Biochemist: The site on this Fructobacillus head-tail connector protein combines helices bearing aromatic and aliphatic side chains with a loop that mixes leucines and polar groups. How does a nanobody cover the greasy parts while satisfying the polar ones?

The target is: MLVSIDKLKLSLRIDSSADDTLLTGYSTAAESYIKNAIGYDYDDFYTEERVKPLFTTAVIALASSYYTFRTSLSLVQSYPVDVAVESIIGQLRGEYVLFEEAKNADKSK

The starting nanobody is: QLQLVESGGGLVQAGGSMRLSCAASRNIFGLAMGWHRQAPGKQRELVAKIIFDETDYADSVKGRFTISRDNTKNTVYLQMNSLKVEDTAVYYCAALDLFLNRLYWGQGTQVTVSS

Structural biologist: We can compare candidates, each made from the incumbent, the best design so far. All structures and binding changes here are predicted, not measured. Numbering is sequential along each chain and follows no antibody scheme.

Biochemist: Does L96→A/L100→Y, in the binder's CDR3, do anything to binding?

Structural biologist: Not really; it is predicted to be neutral, so the start remains the incumbent. Alanine gives up leucine's contacts with target F69 and Q77 and only grazes L75, while tyrosine settles against target E86. Loss and gain may cancel.

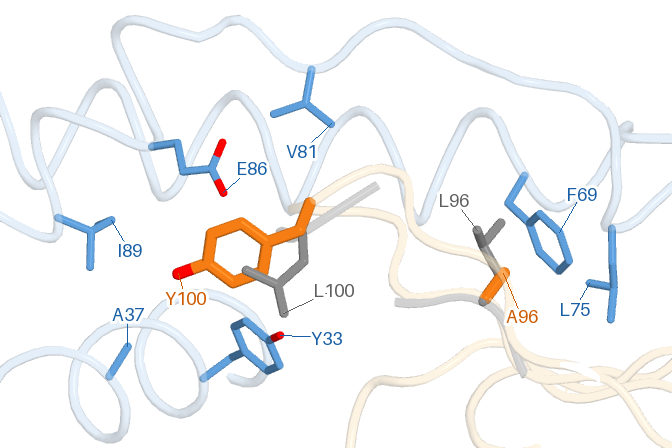
L96→A/L100→Y near target F69, L75 and E86, with old side chains gray, new ones orange and target residues blue. In every panel, a dashed line is a polar contact in that particular model; the discussion ignores those that don't recur across predictions.

Biochemist: Is binding lower or higher after K49→P/I51→M/N101→H?

Structural biologist: Higher, by prediction, and this becomes the incumbent. In CDR2, proline trades lysine's hydrogen bonds to the target backbone for contact with target L73 and L75, and methionine adds target Y26. In CDR3, histidine meets target Y79 and makes a backbone hydrogen bond to Q77. Binder G30 also gains one to target Y66. No single replacement can take the credit.

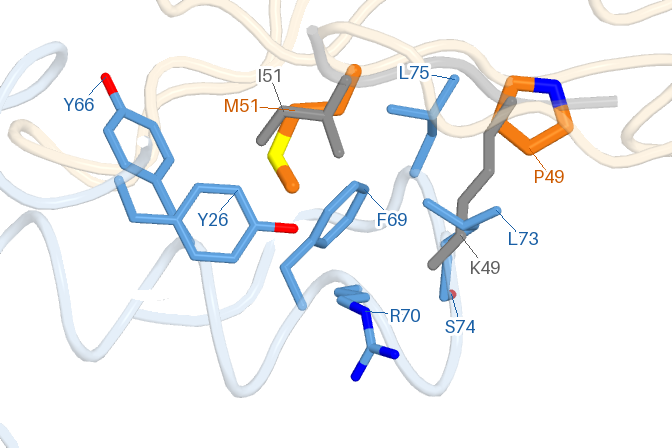
K49→P/I51→M near target Y26, Y66, L73 and L75.

Biochemist: Would binding suffer with F29→Y/E54→W?

Structural biologist: Yes, severely in the prediction, with no reliable placement of the binder. In the incumbent, CDR1's F29 touches target A29 and CDR2's E54 lies against target R70. Either larger side chain might crowd its neighbours.

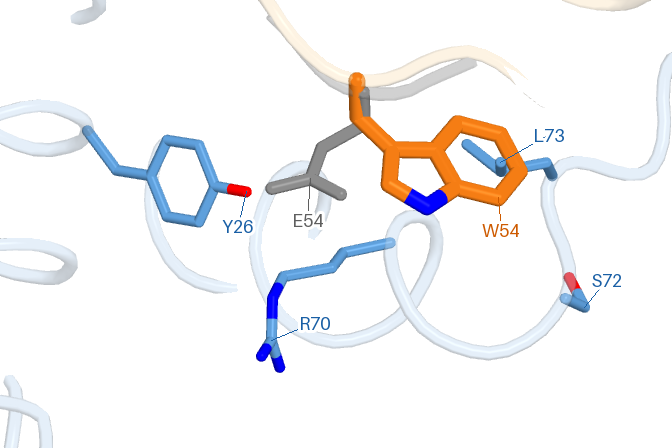
E54→W overlaid on the incumbent's pose, near target Y26 and R70.

Biochemist: Does M51→F/D97→L/L98→S/H101→S affect binding?

Structural biologist: Yes, predicted binding weakens greatly, and the pose is uncertain. Binder D97 normally hydrogen-bonds to target Y33, and binder L98 covers target S65, Y66 and F69. Reversing the polarity of both is a plausible cause, though four replacements cannot be untangled.

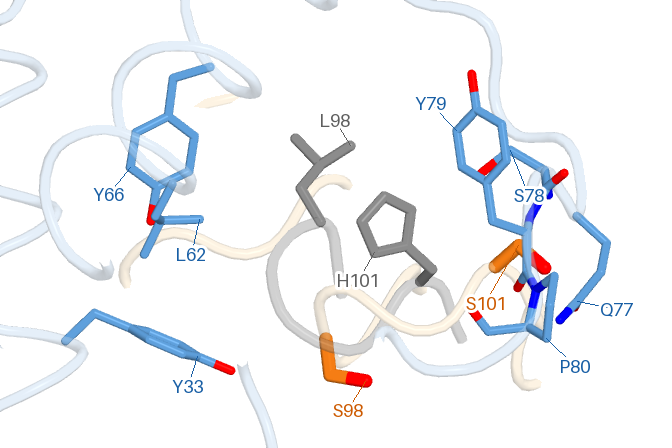
L98→S/H101→S overlaid on the incumbent's pose, near target Y66, Q77 and Y79.

Biochemist: Is binding higher or lower with F29→Y/G30→E/L96→I/H101→Y?

Structural biologist: Much lower, as computed, with no dependable structure to explain it. Glutamate brings charge and bulk where glycine's backbone meets target Y66, but the other replacements could disturb contacts with target A29, L75 and Q77.

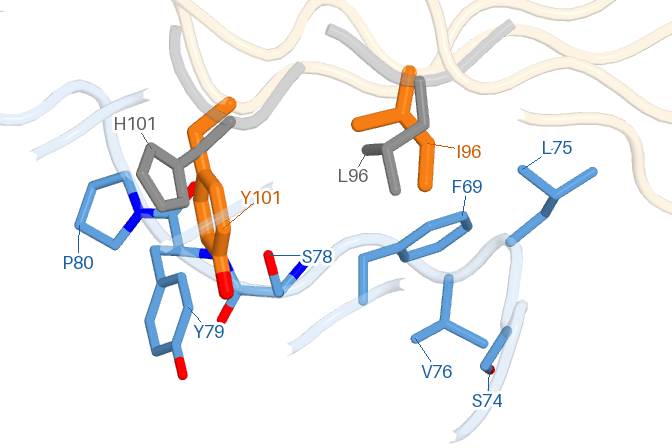
L96→I/H101→Y overlaid on the incumbent's pose, near target L75 and Y79.

Biochemist: Would E54→D/H101→Y cost any binding?

Structural biologist: Yes, the expected loss is large, and the pose is unresolved. Aspartate keeps the charge but may fall short of target R70, while tyrosine may fit poorly in histidine's place beside target Q77 and Y79.

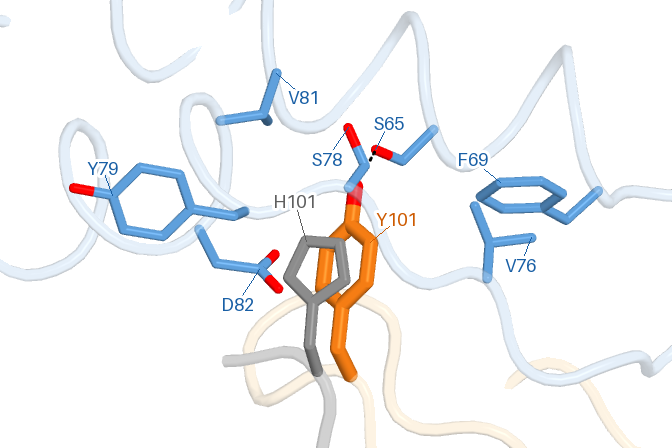
H101→Y with target V76, S78 and Y79.

Biochemist: Does L98→P/H101→N change anything?

Structural biologist: Yes, it sharply weakens predicted binding and leaves no trustworthy pose. Asparagine already serves in the starting binder, so I suspect proline, which restricts the CDR3 backbone and removes the leucine lying against target Y66 and F69.

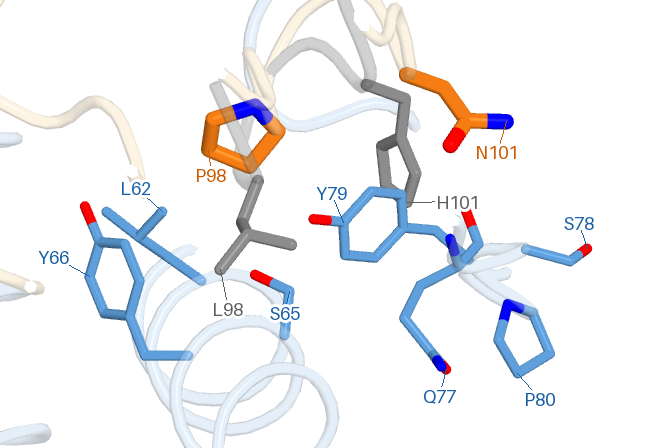
L98→P/H101→N with target S65, Y66 and Q77.

Biochemist: Which way does binding go after E54→D/D97→L?

Structural biologist: Far down in the prediction, again without a settled pose. The side chain beside target R70 shortens, and leucine cannot supply aspartate's hydrogen bond to target Y33. Either could matter.

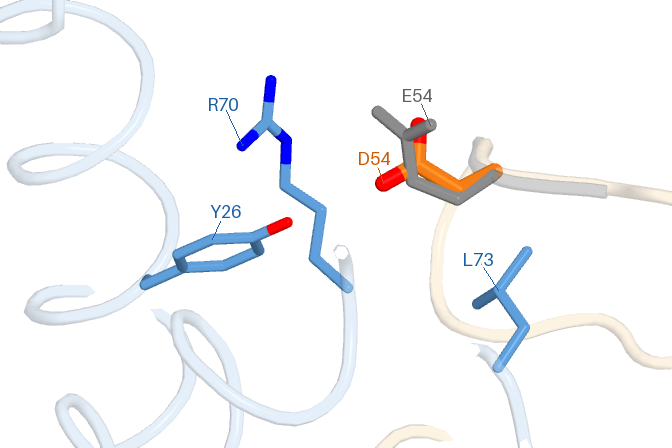
E54→D overlaid on the incumbent's pose, near target Y26, R70 and L73.

Biochemist: If CDR2 carried P49→Y/M51→L, would binding suffer?

Structural biologist: Yes, modelled binding suffers badly, and the new contacts are unclear. Tyrosine may be too broad for proline's spot by target L73 and L75, or leucine may fit target Y66 and F69 less well than methionine.

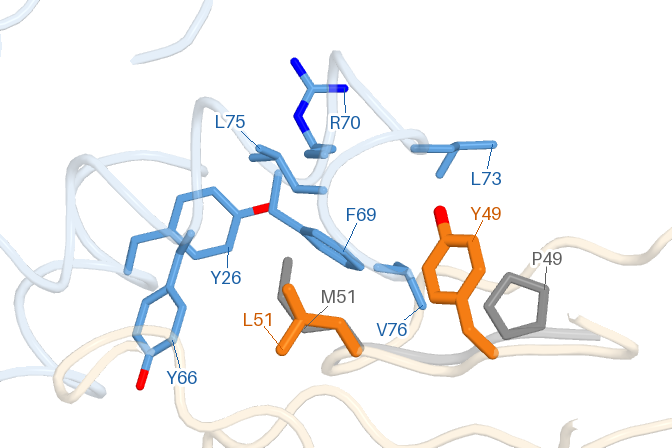
P49→Y/M51→L with target Y66, F69, L73 and L75.

Biochemist: Does G30→V/M51→F do anything to binding?

Structural biologist: Yes, it strengthens predicted binding and is carried forward. Valine exchanges glycine's backbone hydrogen bond for nonpolar contact with target Y33 and Y66. Phenylalanine keeps target Y66 and F69, leaves Y26 and reaches R70 and L73. A ring plausibly suits that aromatic patch, and together the replacements apparently outweigh contacts lost at binder F29, E54 and L98.

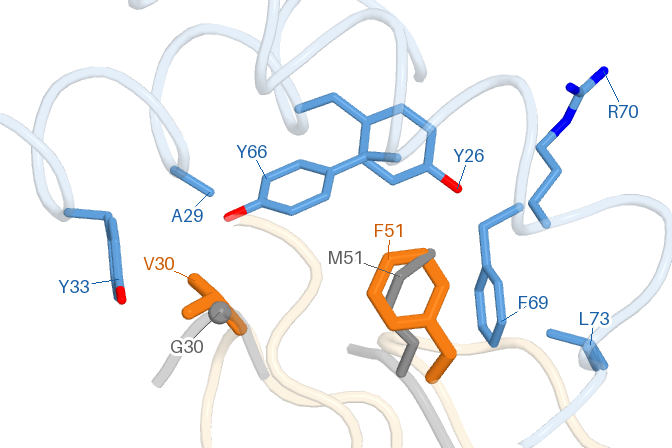
G30→V/M51→F near target Y33, Y66, F69 and R70.

Biochemist: Is binding lower or higher after P49→V/D97→V/L98→Q?

Structural biologist: Far lower, by prediction, with no convincing pose. Valine at binder 97 cannot hydrogen-bond to target Y33 through its side chain, and glutamine puts a polar amide where leucine meets target Y66 and F69. Losing proline beside target L73 and L75 may contribute.

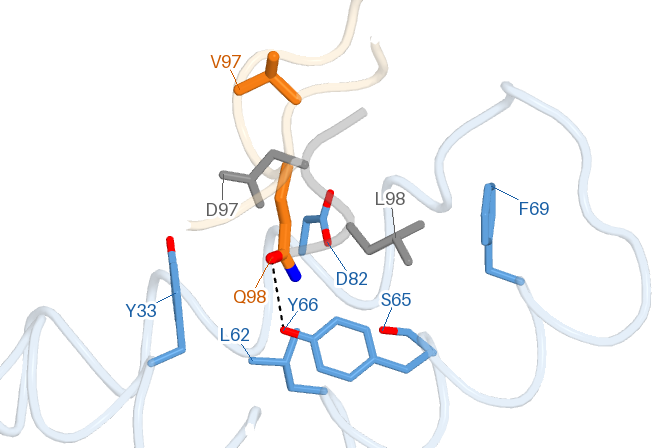
D97→V/L98→Q with target Y33, Y66 and F69.

Biochemist: Would H101→N/R102→Q hurt binding?

Structural biologist: No, it is expected to hold steady, and the incumbent stays. Asparagine retains the backbone hydrogen bond to target Q77 and contact with P80, while losing S78 and V81, which suggests those are dispensable. Binder 102 only brushes target Q77 either way.

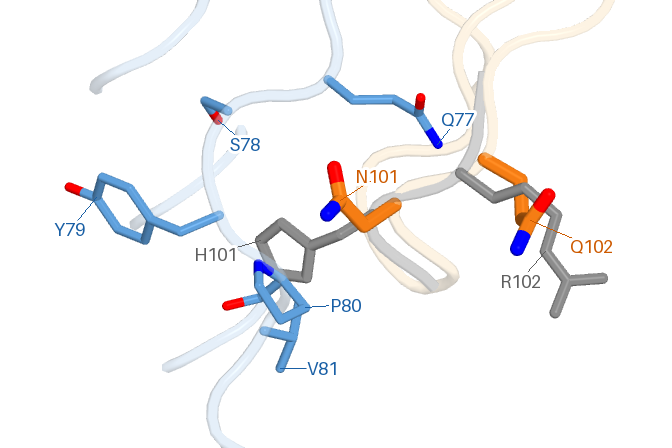
H101→N/R102→Q near target Q77, S78 and P80.

Biochemist: Does G34→Q/L96→V, in CDR1 and CDR3, make a difference?

Structural biologist: Yes, computed binding is much weaker. Valine loses leucine's contact with target F69, and binder H36, L46 and P49 all lose target L75. Glutamine only skims that loop, so its bulk may displace the loop without gripping it.

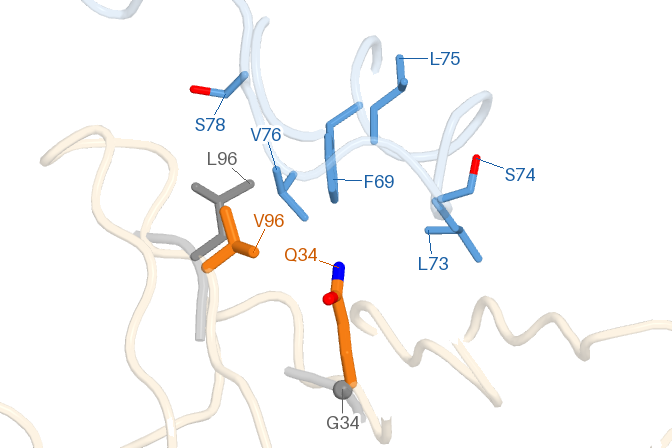
G34→Q/L96→V near target F69, L73, L75 and V76.

Biochemist: Does binding fall or rise with F29→I/P49→K/D56→F/H101→N?

Structural biologist: It rises in the prediction, giving a new incumbent. Phenylalanine in CDR2 rests on target L73, a greasy side chain that aspartate hardly reaches, and lysine hydrogen-bonds to the backbone of target S72. Asparagine loses histidine's hydrogen bonds, but binder L98 gains a backbone one to target Q77. Isoleucine makes no stable contact. The gain belongs to the whole set.

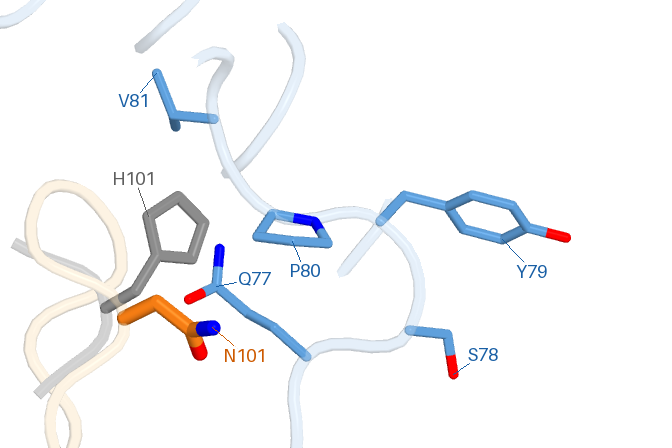
H101→N near target Q77, S78, P80 and V81.

Biochemist: Would binding suffer after V30→G/F99→L?

Structural biologist: No, predicted binding improves, and this candidate takes over. Glycine gives up most of valine's contacts. Leucine keeps target Y33, L62 and I89 while releasing V85 and E86, and binder D97 now also nestles against target Y33. The smaller residues may seat better, but contacts alone do not explain the gain.

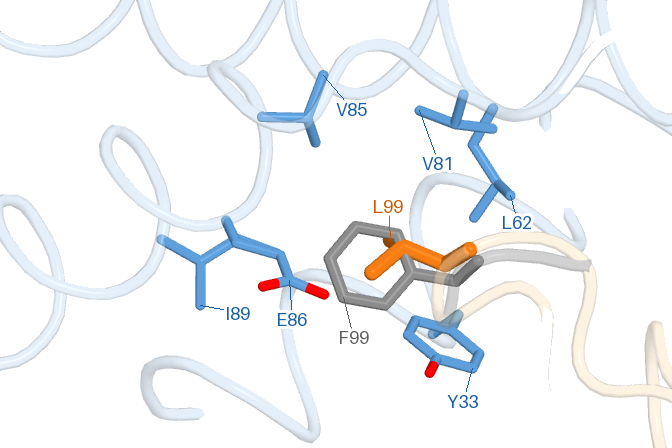
F99→L near target Y33, L62 and I89.

Biochemist: Does L99→R/L103→S alter binding?

Structural biologist: Yes, it greatly weakens modelled binding. Arginine loses target I89 and brings charge to a hydrophobic patch, while binder D97 loses its hydrogen bond to target Y33. Serine also gives up leucine's close contact with target L75, so both replacements may cost.

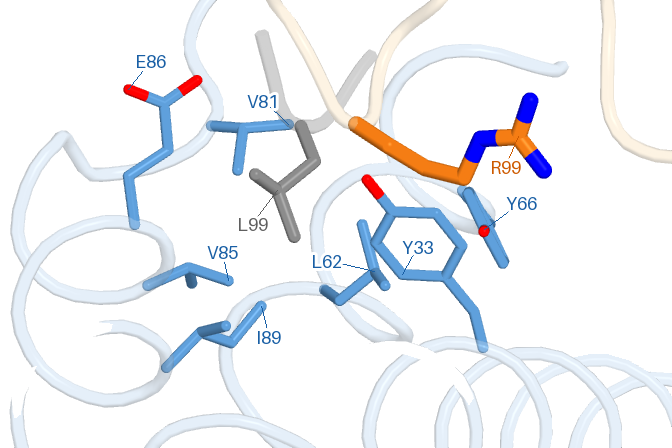
L99→R near target Y33, L62, Y66 and I89.

Biochemist: Is binding lower or higher with F56→D/L99→G/L103→A?

Structural biologist: Much lower, as predicted. Close contacts fade to glancing ones: aspartate at target L73, glycine at Y33 and L62, and alanine at L75. Binder L98 also loses target Q77. Uncovering so much nonpolar surface probably explains it.

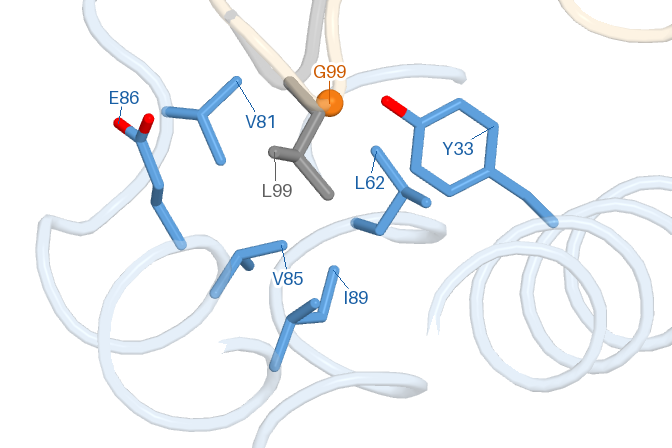
L99→G near target Y33, L62 and V85.

Biochemist: Would D97→R/L99→I harm binding?

Structural biologist: Yes, predicted binding declines. Arginine still lies against target Y33 but lacks aspartate's hydrogen bond, and isoleucine contacts target V85 in place of I89. The missing bond is a likely cause, although shape may matter too.

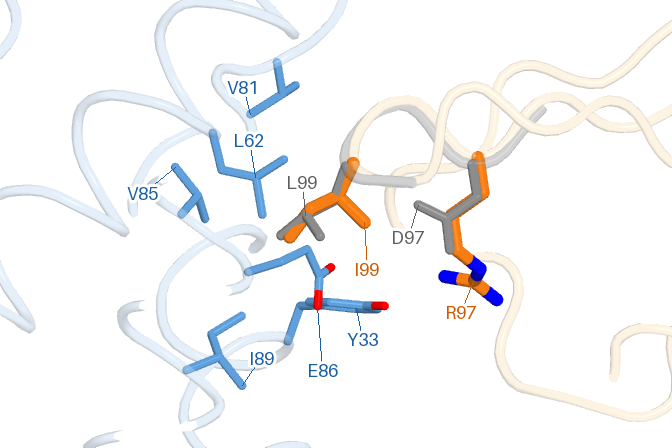
D97→R/L99→I near target Y33, L62, V85 and I89.

Biochemist: Does M33→N/F52→I have any effect?

Structural biologist: Yes, it weakens computed binding. Isoleucine keeps target Y26 and A29 but loses phenylalanine's contact with Y66, and new hydrogen bonds from binder G30 and E54 apparently do not compensate. Binder 33, in CDR1, goes from no stable contact to grazing target L75, so any effect there may be indirect.

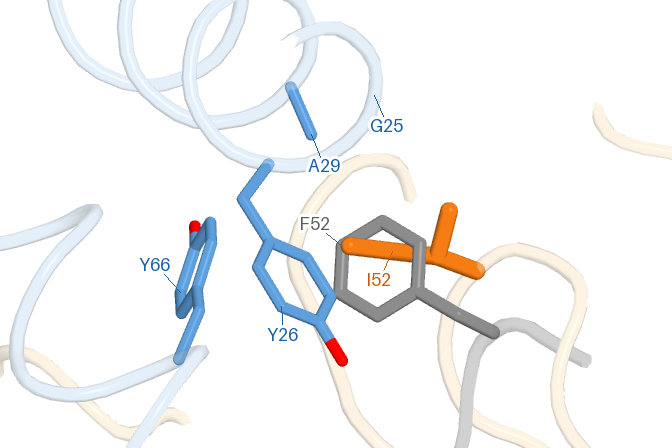
F52→I near target Y26, A29 and Y66.

Biochemist: Which design ranks highest overall?

Structural biologist: The incumbent carrying V30→G/F99→L, predicted to bind far better than the start, with a confidently modelled interface. Binder positions 30, 49 and 101 are back to their starting residues, leaving F29→I/I51→F/D56→F/F99→L.

Its sequence is: QLQLVESGGGLVQAGGSMRLSCAASRNIIGLAMGWHRQAPGKQRELVAKIFFDETFYADSVKGRFTISRDNTKNTVYLQMNSLKVEDTAVYYCAALDLLLNRLYWGQGTQVTVSS

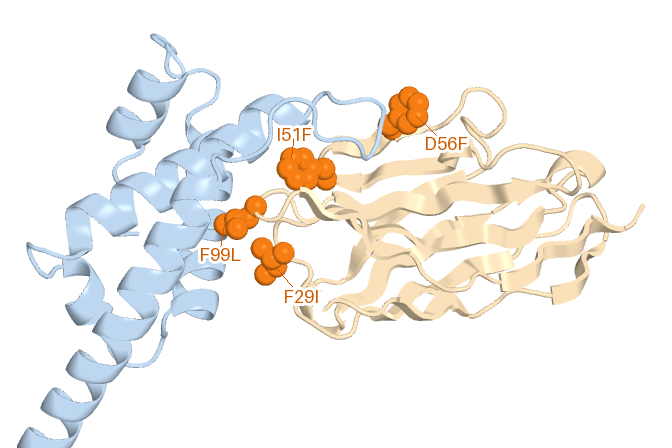
The whole final complex, target pale blue and binder pale orange, with side chains that differ from the start as orange spheres.

Biochemist: What does this target want from a binder?

Structural biologist: The predictions favor broad hydrophobic cover with a few placed hydrogen bonds. On the helices, that means aromatic binder F51 and F52 around target Y66, leucine at binder 98 against target Y66 and F69, and leucine at binder 99 against target Y33, L62 and I89. On the loop, binder F56 covers target L73, while binder H36, L96 and L103 surround target L75. Binder D97 hydrogen-bonds to target Y33, and binder K49 to the backbone of target S72, though proline also serves at 49. Binder 101 accepts histidine or asparagine.

The predictions disfavor candidates that replace binder D97 or E54, put polar residues or proline at 98, put arginine or glycine at 99, shrink 52 or 103, enlarge 34, or carry tyrosine at 29, 49 or 101. These replacements all come in combinations, so each warning about a single position remains an inference.